Client: A glutamate on a helix of bacterial arsenate reductase meets a tyrosine from my nanobody. I'd like to understand the interface around it.

The target: MITLWHNPRCSKSRQTLALIEASGTKVKIRRYLEDAPSLAELEAARSALGLSPIAMMRTGEARFKELGLRKDSDDALLMQAMADAPILIERPIAFKGTKAVIGRPPEAVNALLSD

The starting binder: EVQLVESGGGVVQPGGSLRLSCAASGFTISDSIMTWYRQAAGIERELIASIIDDTFKIYVKSVKGRFTISRDNSENTMYLQMNSLRAEDTGLYYCAKIDEYATDINVRNTDDFYYWGQGTLVTVSS

Consultant: That is target E21, hydrogen-bonded to binder Y114. The binder's CDR1 and CDR2 loops lie along the same helix, from R14 to A22, while CDR3 also reaches target H6, P8, I29 and R31. Numbering is sequential along each chain, not an antibody scheme. Every structure and outcome here is computed, not measured.

Client: Binder D31, in CDR1, grazes target R14. Does D31->Q make the binder stick better?

Consultant: Yes, predicted binding improves, and this becomes the working design. Q31 brushes target P8 and R14, while binder I105 loses its packing against target I29. These contacts don't explain the gain.

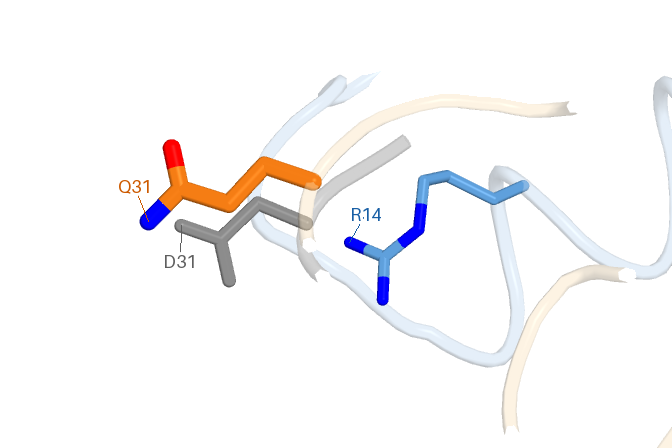
D31->Q beside target R14, with the old side chain gray, the new one orange and the target's residues blue. In every panel, a dashed line is a polar contact in that particular model; the discussion ignores those that don't recur across predictions.

Client: Y114 makes that hydrogen bond to target E21. Should Y114->N be avoided?

Consultant: Yes, predicted binding drops, so Y114 stays. Asparagine keeps no lasting contact with the target. It can donate a hydrogen bond, but is probably too short to reach the glutamate.

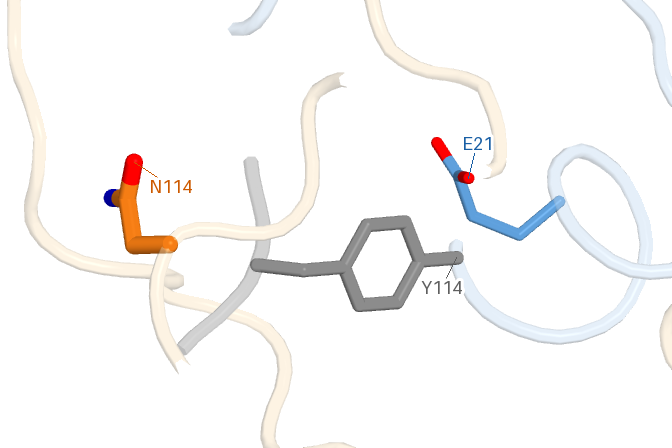
Y114->N beside target E21.

Client: I58, in CDR2, rests against target A18, L19 and A22. How does I58->A affect recognition?

Consultant: Recognition is predicted to suffer badly, and no reliable pose emerges. Alanine likely leaves this nonpolar stretch of helix uncovered.

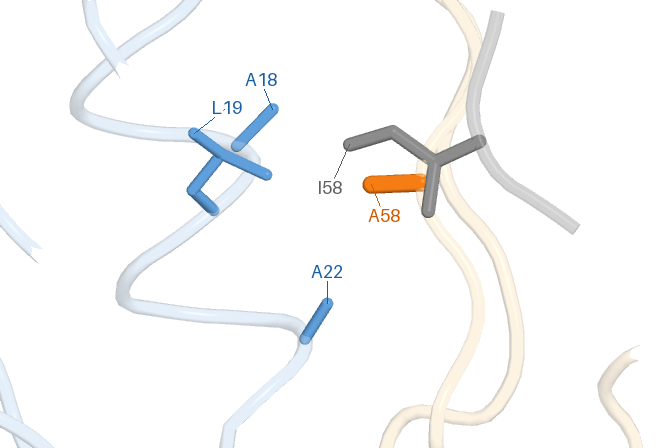
I58->A with target A18, L19 and A22.

Client: N106, in CDR3, lightly touches target K28, I29 and D35. Does N106->D tighten or loosen the complex?

Consultant: It loosens the modelled complex, and the aspartate holds no consistent contact. Its charge may be unwelcome near target D35, despite the nearby lysine.

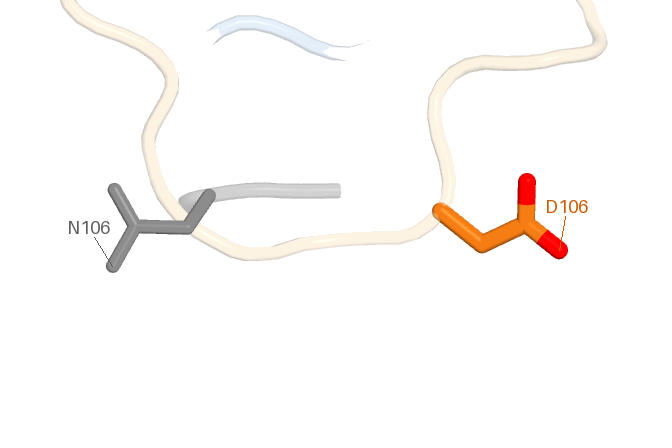
N106->D, with the old binder laid onto the new pose and no target residue close enough to draw.

Client: F56, in CDR2, lies against target Q15, L19 and P106. What would you anticipate from F56->A?

Consultant: A steep decline in predicted binding, with no dependable pose. The ring probably bridges the two target helices that carry these residues, which a methyl group cannot do.

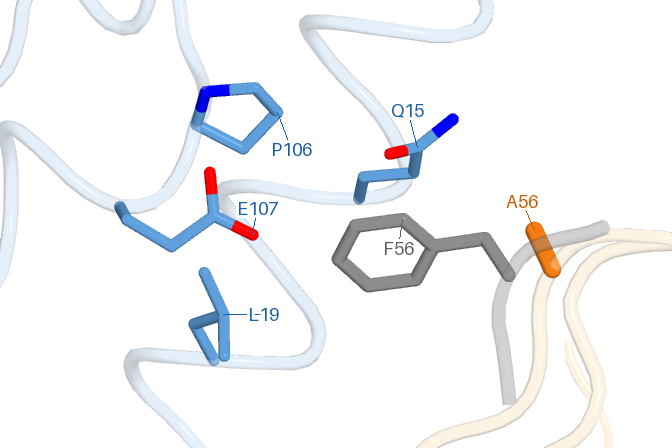
F56->A with target Q15, L19, P106 and E107.

Client: Y101, in CDR3, sits against target P8 and R31, and its backbone hydrogen-bonds to R31. Does Y101->R improve binding?

Consultant: No, predicted binding is far worse, and the binder's placement becomes uncertain. Losing the ring and bringing a positive charge near target R31 could both contribute.

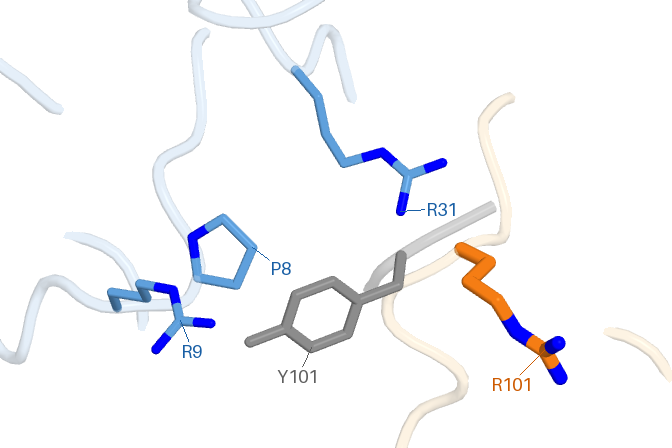
Y101->R with target P8, R9 and R31.

Client: I52, in CDR2, contacts target Q15 and A18. Should I avoid I52->E?

Consultant: Yes, computed binding drops sharply, leaving no trustworthy pose. Burying a carboxylate against the helix likely costs more than nearby target R14 can repay.

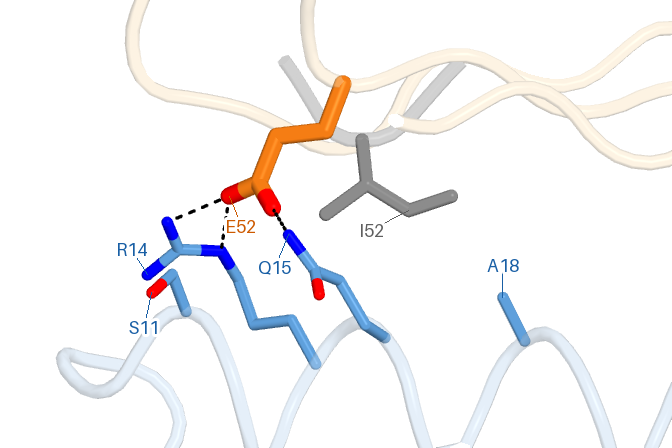
I52->E with target S11, R14, Q15 and A18.

Client: E100, in CDR3, hydrogen-bonds to target H6 and leans on P8 and R14. What does E100->D do to recognition?

Consultant: Predicted recognition improves, so D100 joins Q31 in the working design. Here aspartate only skims target P8 and R31, so the contacts offer little explanation. Perhaps the shorter acid fits more easily while keeping the charge.

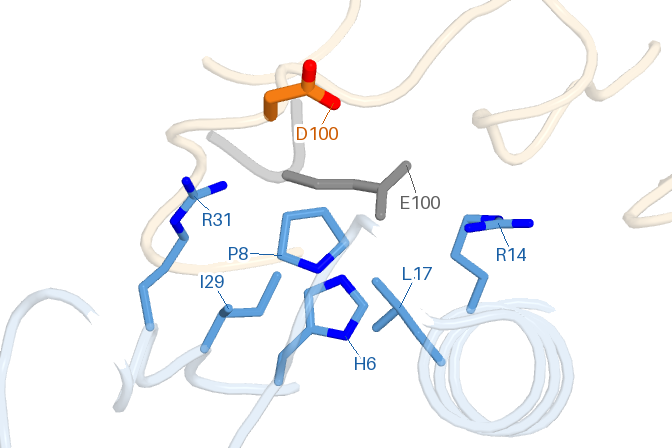
E100->D with target residues including H6, P8, R14 and R31.

Client: I33, in CDR1, nestles against target R14, L17 and A18. Does I33->W tighten or loosen the complex?

Consultant: It greatly loosens the modelled complex. Tryptophan meets target L17, A18 and E21. Binder D100 gains a salt bridge to target R14, and binder Y101 and T110 gain hydrogen bonds to the target's P8 backbone and E21, respectively. But binder I52 loses target Q15, and binder F56 loses target P106. The bulky ring seems to disturb CDR2 packing that the new polar contacts cannot replace.

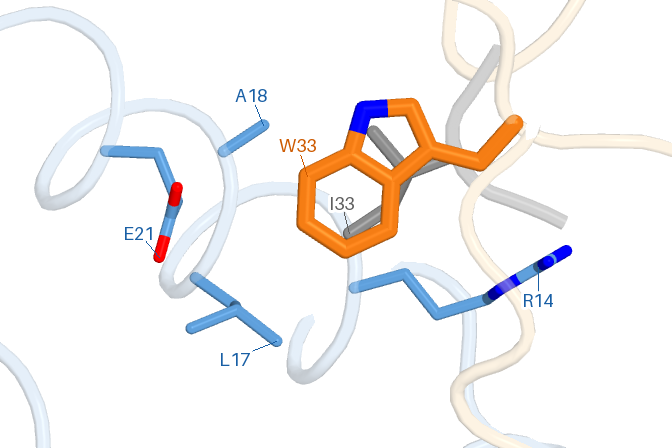
I33->W with target R14, L17, A18 and E21.

Client: I105, in CDR3, packs against target V27 and I29, with a backbone-to-backbone hydrogen bond to V27. What would you expect from I105->L?

Consultant: Essentially no change in predicted binding, so I105 stays. Leucine keeps those contacts and adds target L17. Either nonpolar side chain seems to suit this strand.

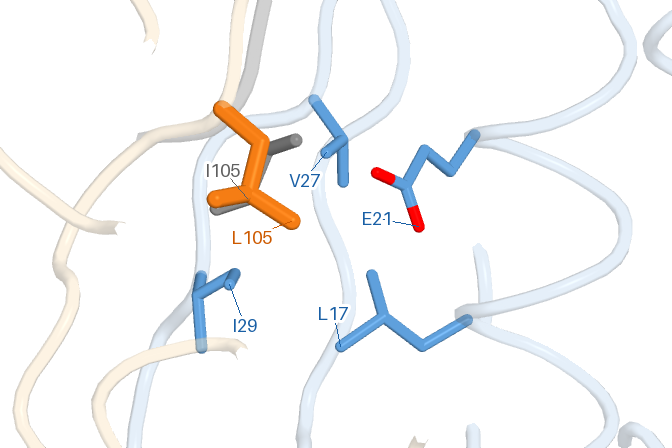
I105->L with target L17, E21, V27 and I29.

Client: I98, in CDR3, just brushes target L17 and E21. Does I98->P make the binder stick better?

Consultant: No, predicted binding worsens. Proline has no stable target contact, although binder D100 gains packing on target P8. Proline's constrained backbone may distort the base of the loop.

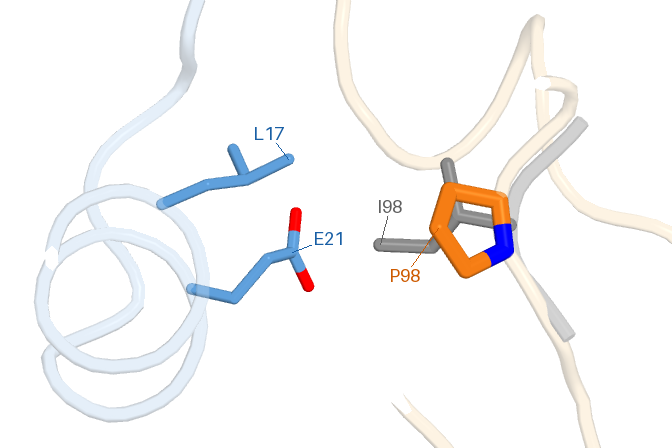
I98->P with target L17 and E21.

Client: Binder D100 makes only glancing contact with target P8 and R31. Should D100->S be avoided?

Consultant: Yes, expected binding drops steeply, and no convincing pose remains. Since both acids fare better than serine, negative charge probably matters near target R14 and R31, even when direct contact is light.

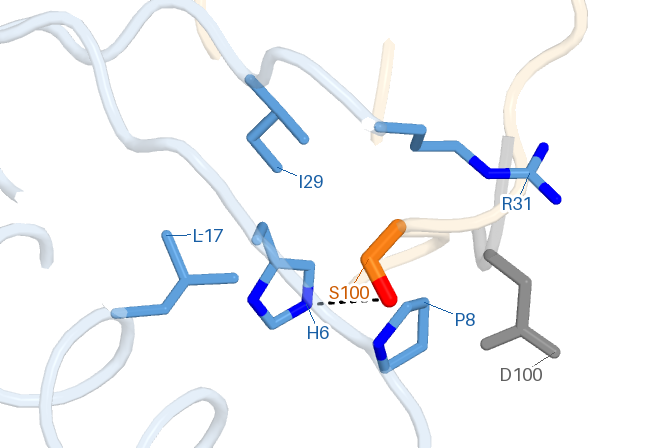
D100->S with target residues including H6, P8 and R31.

Client: Binder I52 now rests on target R14, Q15 and A18. How does I52->V affect recognition?

Consultant: Recognition is predicted to improve, and V52 enters the working design. Valine keeps target R14 and Q15 but gives up A18. Given the glutamate result, this spot seems to prefer a nonpolar side chain, and a smaller one may sit more comfortably.

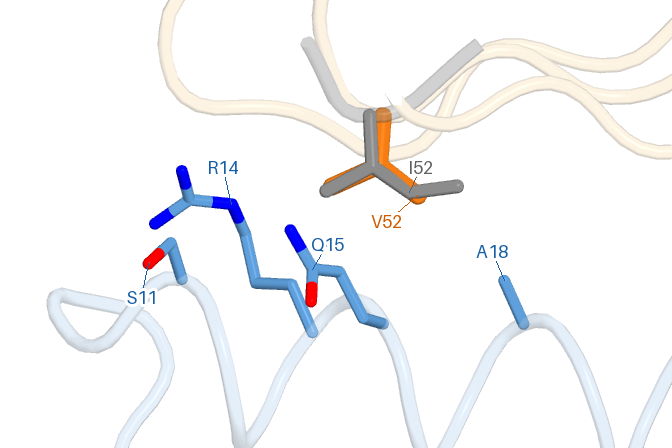
I52->V with target S11, R14, Q15 and A18.

Client: Binder Y101 still lies against target P8 and R31, with its backbone bond to R31. In this working design, does Y101->R tighten or loosen the complex?

Consultant: Neither; modelled binding is about the same, and Y101 stays. Arginine keeps only the backbone bond, and the pose shifts. Binder Y37 gains a hydrogen bond to target E21, while binder T103 and I105 pair backbones with target I29 and V27. Binder I98 loses target E21, and binder D100 loses target H6.

The new bonds may offset the losses. This same change fares far worse without D100 and V52, so its effect depends on the surrounding design, though neither residue can be credited alone.

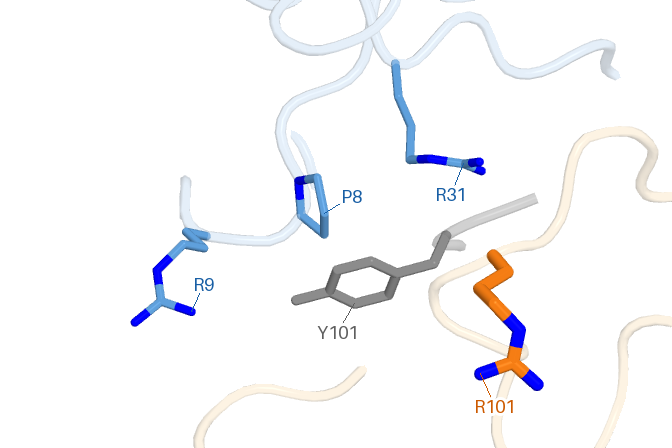
Y101->R beside target P8, R9 and R31.

Client: D112, in CDR3, has no persistent target contact. What would you anticipate from D112->A?

Consultant: Essentially no change in computed binding, so it isn't kept. Alanine grazes target E21, V27 and I29. Binder R108 gains a salt bridge with target D35 but also presses against the like-charged target R30, so the effects may cancel.

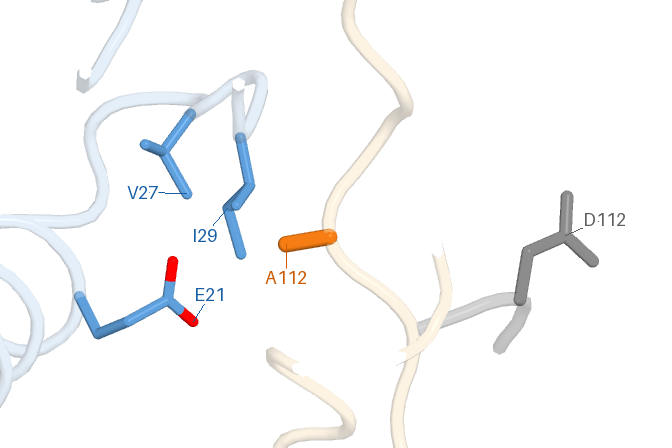
D112->A with target E21, V27 and I29, the old binder laid onto the new pose.

Client: Binder I58 covers target A18, L19 and A22. Does I58->P improve binding?

Consultant: No, predicted binding is much worse. Proline reaches only target A18. Like alanine, it probably covers too little of the patch, and it may also strain the binder's backbone.

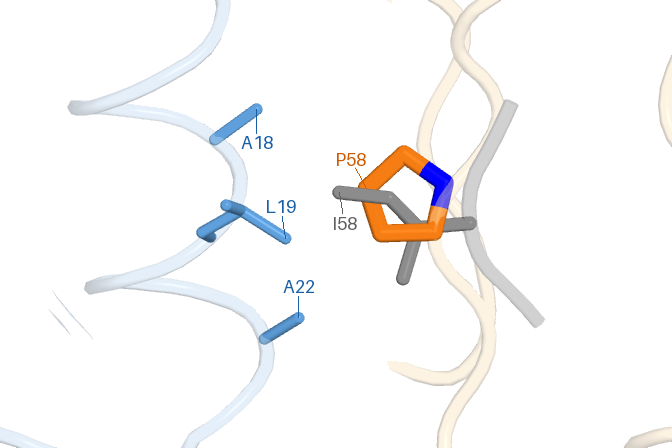
I58->P with target A18, L19 and A22.

Client: R108, in CDR3, skims target V27 and I29. Should R108->K be avoided?

Consultant: Not necessarily; it's predicted to be neutral, and R108 stays. Lysine lightly touches target V27, K28 and I29. Either long, positive side chain seems acceptable at this edge.

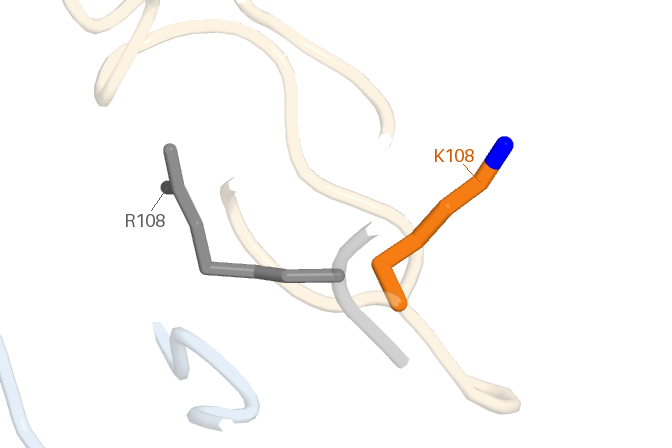
R108->K, with the old binder laid onto the new pose and no target residue near enough to show.

Client: Binder F56 spans target Q15, L19 and P106. What does F56->T do to recognition?

Consultant: Predicted recognition suffers greatly. Threonine contacts and hydrogen-bonds to target Q15 but loses L19 and P106, and binder I98 comes away from target E21. As with alanine, the missing ring is the likely cause, and a hydrogen bond appears to be a poor substitute.

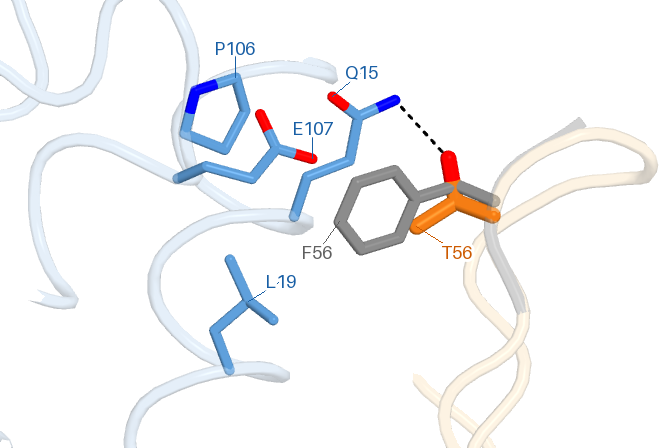
F56->T with target Q15, L19, P106 and E107.

Client: Which design comes out best overall?

Consultant: The one carrying D31->Q, E100->D and I52->V. Its predicted binding is far better than the starting binder's, and its interface is modelled with confidence.

Its sequence: EVQLVESGGGVVQPGGSLRLSCAASGFTISQSIMTWYRQAAGIERELIASIVDDTFKIYVKSVKGRFTISRDNSENTMYLQMNSLRAEDTGLYYCAKIDDYATDINVRNTDDFYYWGQGTLVTVSS

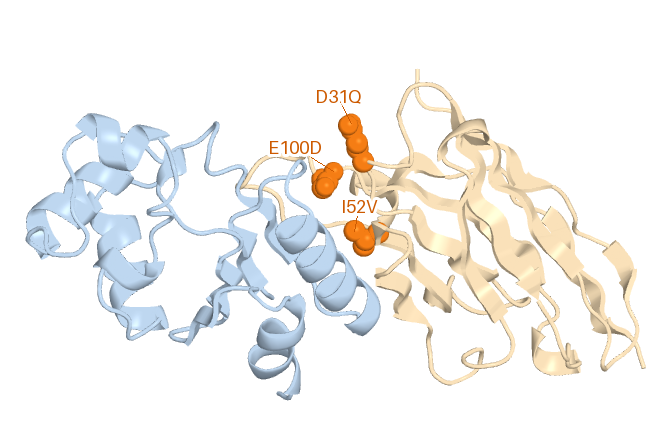
The whole final complex, target pale blue and binder pale orange, with the side chains that differ from the start as orange spheres.

Client: So what does this target want from a binder?

Consultant: The predictions favor nonpolar side chains of well-matched size along the target helix. Binder I33 covers target R14, L17 and A18, and the compact binder V52 meets target R14 and Q15. The ring of binder F56 spans target Q15, L19 and P106, while binder I58 covers target A18, L19 and A22. Binder L47 on target A22 and binder D53's hydrogen bond to target Q15 complete this face, though neither is varied here.

In CDR3, they favor a short acid at 100, which in the best design hydrogen-bonds to target H6 and rests against H6 and P8, and a tyrosine at 114 to reach target E21. Tyrosine is the safer choice at 101, beside target P8 and R31. In CDR1, glutamine is preferred to aspartate at 31, for unclear reasons. Binder positions 105, 108 and 112 tolerate the changes tried.

On the binder, the predictions argue against shrinking 56, 58 or 114, putting tryptophan at 33, adding an acid at 52 or 106, removing the acid at 100, and placing proline at 58 or 98.